Editing a Minibinder Against a Microbacterium LGFP Repeat Protein

The target is an LGFP repeat-containing protein from Microbacterium.

Target sequence: SAGPYRANYLAAGGPSGPWGWPTGAAACRLAGGGCTMSFQAGVVAWSTATGSVLIPQILATEWTRRGATDSALGYPTAPATVSGTVTTQRFQNGTLAYDASTKTYS

Starting binder sequence: MTEEQDEIMKEIVDDILKNYEVKTVEDSLKVLEEMVKKMEEKAKEKGVEPLSEVEIYKIWDYVAQMFLSEEVYEEYRKILEKKIEELEQ

Modelled complex:
Amino acid sequence: SAGPYRANYLAAGGPSGPWGWPTGAAACRLAGGGCTMSFQAGVVAWSTATGSVLIPQILATEWTRRGATDSALGYPTAPATVSGTVTTQRFQNGTLAYDASTKTYS
Amino acid sequence: MTEEQDEIMKEIVDDILKNYEVKTVEDSLKVLEEMVKKMEEKAKEKGVEPLSEVEIYKIWDYVAQMFLSEEVYEEYRKILEKKIEELEQ
Repeated sequence: SAGPYRANYLAAGGPSGPWGWPTGAAACRLAGGGCTMSFQAGVVAWSTATGSVLIPQILATEWTRRGATDSALGYPTAPATVSGTVTTQRFQNGTLAYDASTKTYS
Repeated sequence: MTEEQDEIMKEIVDDILKNYEVKTVEDSLKVLEEMVKKMEEKAKEKGVEPLSEVEIYKIWDYVAQMFLSEEVYEEYRKILEKKIEELEQ
């Protein structure tokens, strides 16, 4: 099996839940010993330290460009939040934000 | 995939996951056959175009990875890749 995704996916509501359909294969043996798996809503990253956390697609694109699990940010630790035009998410080693009004990342 | 096709496929897969135990290559292949059959039936009932077999195969491939052991999934995927290649020729 693909490790933690079966139970977490089913508990989240499966295809009808917030992740939607998986759109790519699970990849494990990543930095930190974790996994990523792409879904319609974004990328779900898992590690034993962080559990399964969805990265919304707009943030997942930039996280992946920075090296994903090999990036300076590491794994996501909390759900993304939206305040006004800014979507923000906490990671092990920092935060990633996207401002839709300026179309910039920080 | 349209919103209507997506809703139909979700209904089908939700039902399969509640009623089927998927542990072997044979189990996974039977599920694929059932998904294709049910998609055509439900799409006809609603007057919409069904998802193609290739699209259905790809959706189940990723779902099956979550349910099958690594060894079973690797064997299953080889069979699936061949089927997809034959359909896409």

All structures and binding effects described here are computed predictions, not experimental measurements.

The first mutant, Leu80Ala, is inferior by the score to the starting design, which serves as the baseline. Position 80 lies in the binder's fourth helix, and neither leucine nor alanine makes steady contact with the target. The contacts therefore do not explain the result.

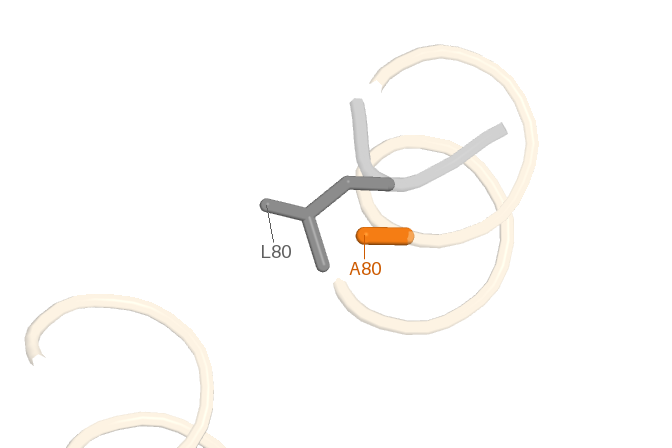
Leu80Ala, with the old side chain in gray and the new one in orange; target residues, blue in these close-ups, are too distant to be drawn here. These views use one predicted model apiece and draw its polar contacts as dashes; some don't hold up in repeat predictions, and the text doesn't count them.

Met1His + Tyr62Asn is predicted to diminish binding. In the binder's third helix, Tyr62 lies along a target loop, covering Pro22, Thr23, Gly24 and Ala25. The smaller asparagine hydrogen-bonds to the backbone of Pro22 but packs against that residue alone. At the binder's tip, histidine gives up methionine's faint contact with target Trp21 and Gln40. The lost ring coverage is the likelier cause, although the edits are not tested separately.

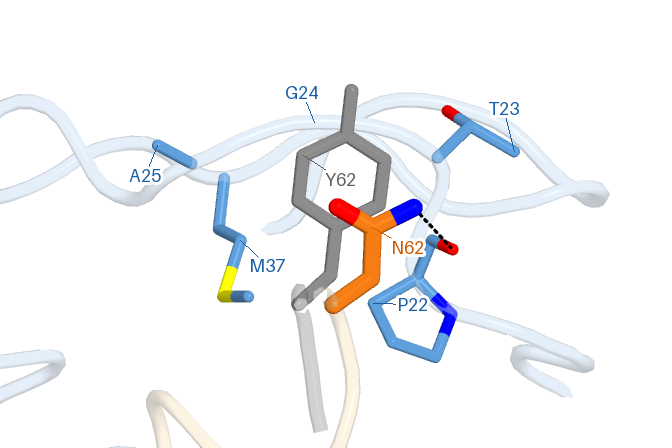
Tyr62Asn, shown with target Pro22, Thr23, Gly24, Ala25 and Met37.

By the score, Met9Asn + Ile59Val is inferior to the baseline. These positions, in the binder's first and third helices, both pack against target Trp21 before and after the edits. A polar amide and a shorter branched side chain may simply cover the tryptophan ring less well. Binder Gln65 also loses its hydrogen bond to the backbone of target Ala26, and binder Met66 loses contact with target Arg6.

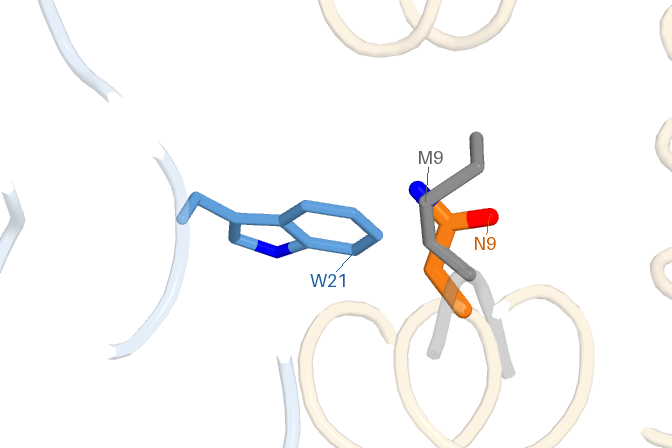
Met9Asn, shown with target Trp21.

Phe67His is predicted to diminish binding sharply. Phe67, in the binder's third helix, rests against Arg6 and Leu10 of a target helix, whereas the histidine mutant cannot be placed on the target with confidence. Leucine and the hydrocarbon stem of arginine offer a greasy surface, which probably suits a phenyl ring better than a polar imidazole.

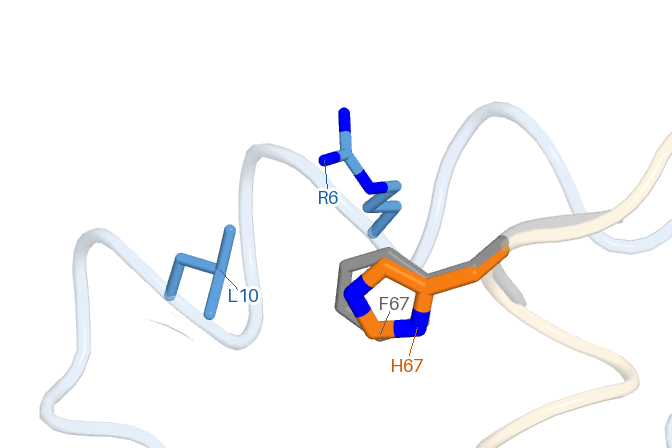
Phe67His, shown with target Arg6 and Leu10.

The mutant Gln65Val + Phe67Asp is inferior by the score. Binder Gln65 packs on target Ala25 and hydrogen-bonds to the backbones of Ala2 and Ala26, while valine only packs on Ala26. Asp67 forms a salt bridge with target Arg6 but does not retain the contact with Leu10. Binder Leu17 and Tyr20 also reach Arg6, yet these gains apparently fail to offset the lost packing and hydrogen bonds.

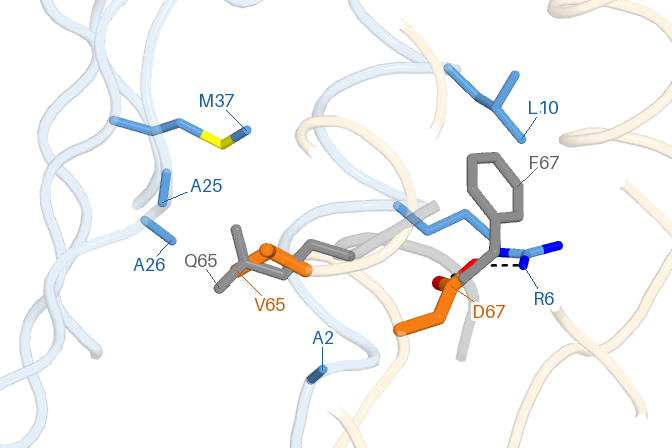
Gln65Val + Phe67Asp, shown with target Ala2, Arg6, Leu10, Ala25, Ala26 and Met37.

Met9Phe + Ser69Tyr leaves predicted binding about the same, and the baseline stands. Binder Phe9 packs on target Trp21 as methionine does, suggesting that this position can accept another large nonpolar side chain. In the loop after the binder's third helix, Ser69 only grazes target Ser1, and tyrosine finds no steady partner.

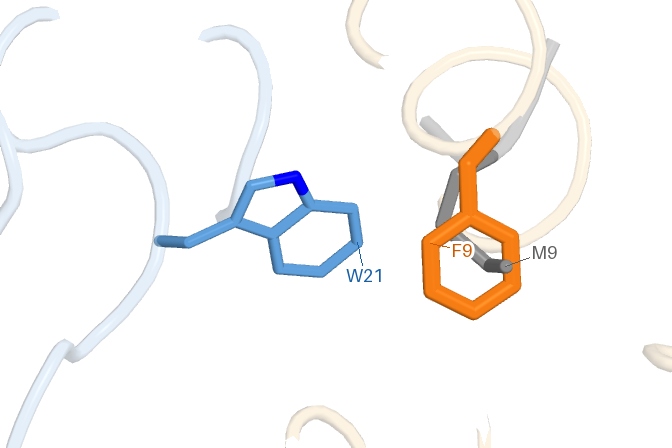
Met9Phe, shown with target Trp21.

Lys10Glu + Leu68Ala is far inferior by the score, and the mutant has no reliably modelled position on the target. In the baseline, Lys10 of the binder's first helix packs on target Pro15 and Trp21, while Leu68, in a binder loop, only brushes target Ser1. Glutamate has a shorter hydrocarbon stem and the opposite charge, so it may fit poorly against those rings. Removing the leucine could also disturb the binder's own packing.

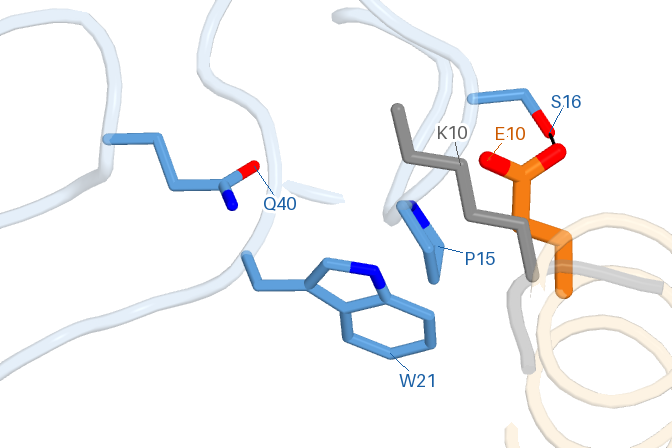
Lys10Glu, shown with target Pro15, Ser16, Trp21 and Gln40.

With Gln65Arg, the score is essentially unchanged, and the edit is not kept. Arginine still packs on target Ala25 but loses the hydrogen bonds to Ala2 and Ala26. Elsewhere some contacts disappear and others form, including a salt bridge from binder Glu21 to target Arg6 and packing of binder Lys18 on target Leu10. The glutamine's hydrogen bonds thus seem replaceable.

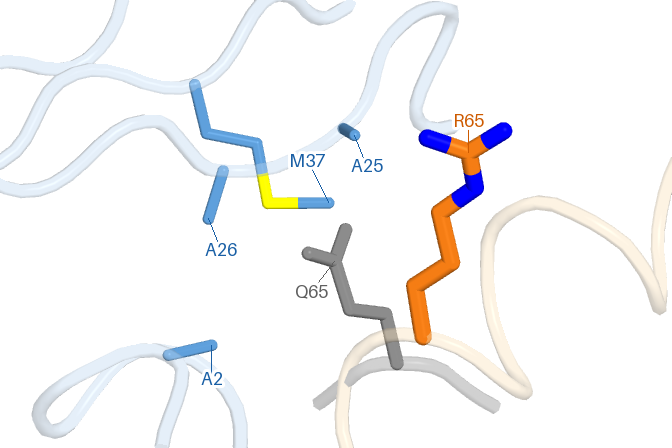
Gln65Arg, shown with target Ala2, Ala25, Ala26 and Met37.

Met66Gln + Ser69Lys is predicted to diminish binding greatly. Met66, in the binder's third helix, nestles among target Tyr5, Arg6, Tyr9, Pro22 and Met37, whereas Ser69 sits at the edge of the interface. No dependable complex emerges for the mutant. Glutamine is close to methionine in size, so placing a polar amide in this largely nonpolar pocket is a plausible cause, though the new lysine may contribute.

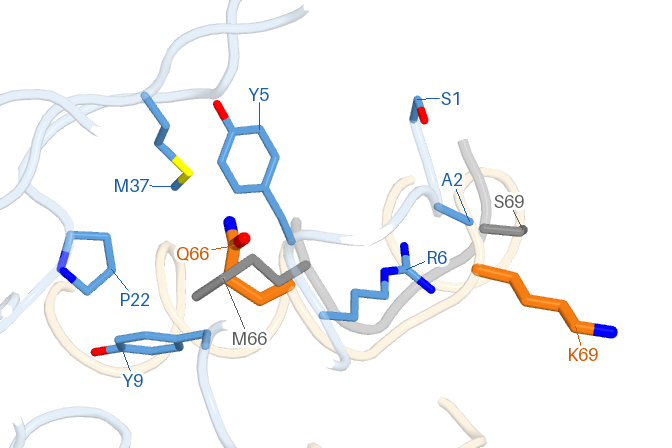
Met66Gln + Ser69Lys, shown with target Ser1, Ala2, Tyr5, Arg6, Tyr9, Pro22 and Met37.

Lys18Glu is predicted to boost binding and becomes the baseline. Lys18, in the binder's first helix, has no steady target contact, but glutamate packs on target Leu10. The backbone of binder Tyr20 gains a hydrogen bond to target Arg6, while binder Val63 loses contact with target Pro22. Replacing a positive charge with a negative one may help this end of the helix settle near Arg6, although Glu18 forms no salt bridge to it.

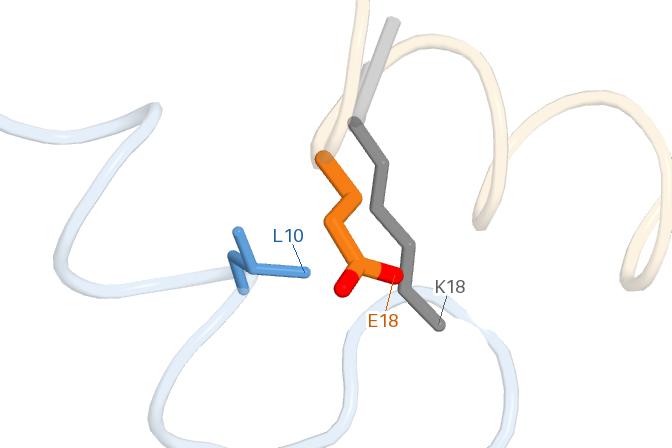
Lys18Glu, shown with target Leu10 and the old binder laid onto the new pose.

Glu45Lys makes no appreciable difference to the score and is not carried forward. Neither side chain at this position in the binder's second helix touches the target steadily. A salt bridge appears between binder Glu70 and target Arg29, but with no evident benefit.

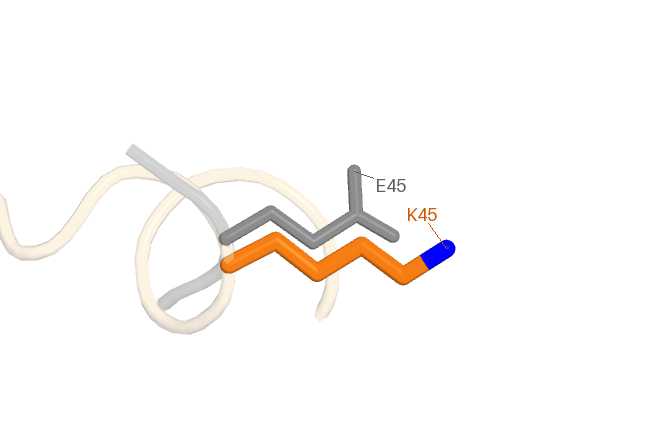
Glu45Lys, with no target residue near enough to be drawn.

Asp14Tyr + Ala64Ser is superior by the score, and both edits enter the baseline. In the binder's first helix, Asp14 packs on target Pro15 and hydrogen-bonds to Ser16. Tyrosine instead lies against target Leu10 and Gly13, where the absence of a glycine side chain may let a flat ring approach closely. Position 64, in the third helix, has no steady target contact with either residue, making tyrosine the likelier source of the gain.

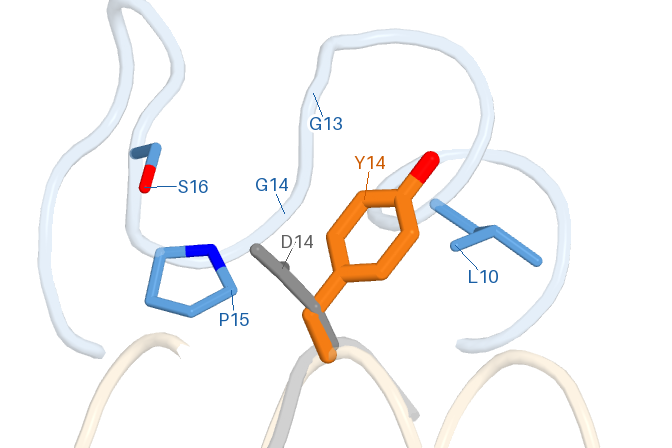
Asp14Tyr, shown with target Leu10, Gly13, Gly14, Pro15 and Ser16.

Tyr14Asp + Ser69Arg proves far inferior by the score. The restored aspartate gives up the packing on target Leu10 and Gly13 and only skims Pro15 and Ser16. Binder position 69 has no steady target contact as serine or arginine. Because Ser64 is still present, the result supports a role for the tyrosine ring, but a penalty from Arg69 cannot be excluded.

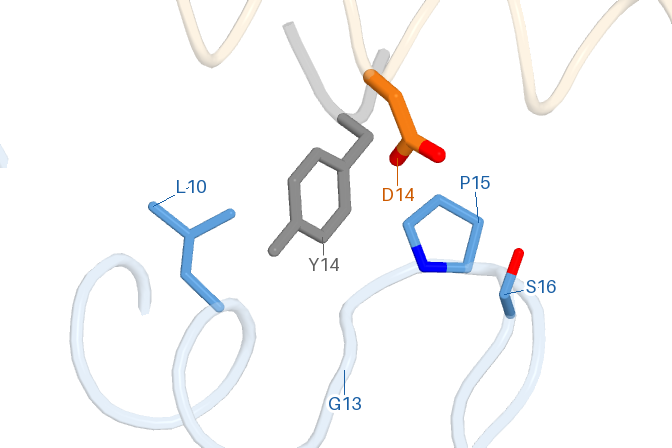
Tyr14Asp, shown with target Leu10, Gly13, Pro15 and Ser16.

Asp61Lys + Leu80Ala is predicted to boost binding, and the pair joins the baseline. Neither position, in the binder's third and fourth helices respectively, contacts the target steadily before or after. Binder Val63 regains target Pro22 and binder Met1 leaves target Trp21, but these shifts offer little explanation. Since Leu80Ala alone is unfavorable in the starting design, the gain may come from Lys61 or depend on the edits accumulated since.

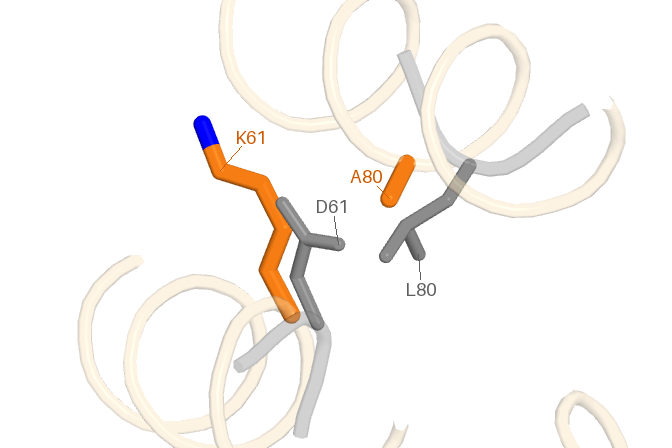
Asp61Lys + Leu80Ala, with no target residue close enough to be drawn.

Predicted binding is greatly diminished by Lys10Arg + Met66Ala, and the mutant's placement on the target is uncertain. In the baseline, binder Lys10 packs on target Pro15, Ser16 and Trp21, and binder Met66 contacts target Tyr5, Arg6, Tyr9, Met37 and Phe39. Arginine preserves the lysine's charge, whereas alanine would leave the methionine's pocket mostly empty. That makes Met66Ala the stronger suspect, although neither edit is isolated.

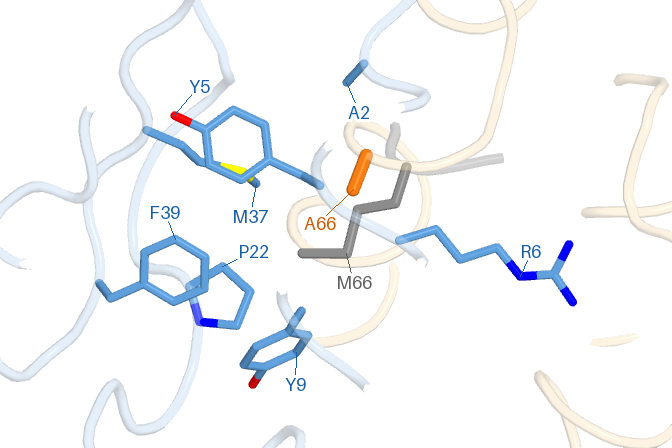
Met66Ala, with the mutant laid onto the earlier design's pose beside target Ala2, Tyr5, Arg6, Tyr9, Pro22, Met37 and Phe39.

Glu18Gln + Phe67Arg is inferior to the baseline by the score. Binder Glu18 packs on target Leu10 and binder Phe67 on target Arg6, but neither replacement holds a steady contact. The backbone hydrogen bonds from binder Leu17 and Tyr20 to Arg6 also vanish, despite some new packing elsewhere. Removing a negative charge and adding a positive one may make the binder less hospitable to that arginine.

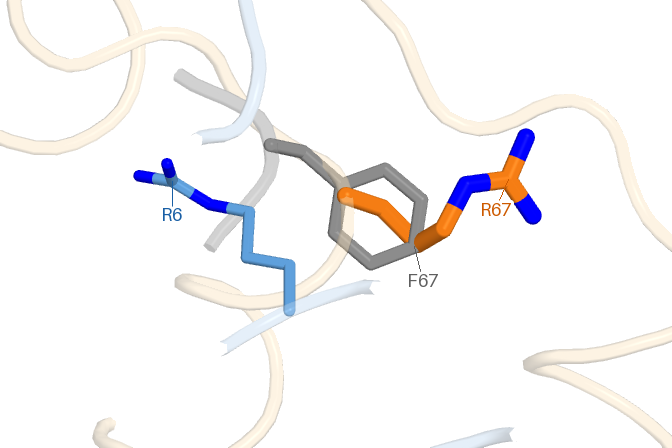
Phe67Arg, shown with target Arg6.

The best design overall is therefore the baseline carrying Asp14Tyr + Lys18Glu + Asp61Lys + Ala64Ser + Leu80Ala. It is far superior to the starting design by the score, and its interface is modelled with confidence.

Final binder sequence: MTEEQDEIMKEIVYDILENYEVKTVEDSLKVLEEMVKKMEEKAKEKGVEPLSEVEIYKIWKYVSQMFLSEEVYEEYRKIAEKKIEELEQ

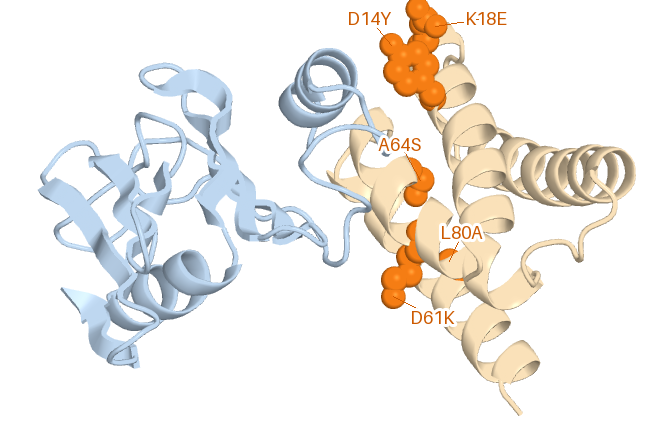
The whole final complex, with the target in pale blue, the binder in pale orange and the side chains that differ from the start as orange spheres.

The predictions favor a binder that covers the target's nonpolar surfaces with its first and third helices. In the third, they favor methionine at 66 for the pocket formed by target Tyr5, Arg6, Tyr9, Met37 and Phe39, phenylalanine at 67 against target Arg6, and tyrosine at 62 along the target loop from Pro22 to Ala25. Binder position 65 accepts glutamine or arginine.

Around target Trp21, the favored arrangement has a large nonpolar residue at binder position 9, lysine at 10 and isoleucine at 59, supported by packing from binder Val13 and a hydrogen bond from binder Asp6. Farther along the first helix, tyrosine at 14 and glutamate at 18 extend the interface over target Leu10, while the backbones of binder Leu17 and Tyr20 engage target Arg6.

The models argue against polar or charged replacements at binder position 67, smaller or more polar residues at 62 and 66, and glutamate at 10, though most of this evidence comes from paired edits. A new salt bridge or hydrogen bond is not enough by itself to boost predicted binding, and it appears a poor trade for close nonpolar packing.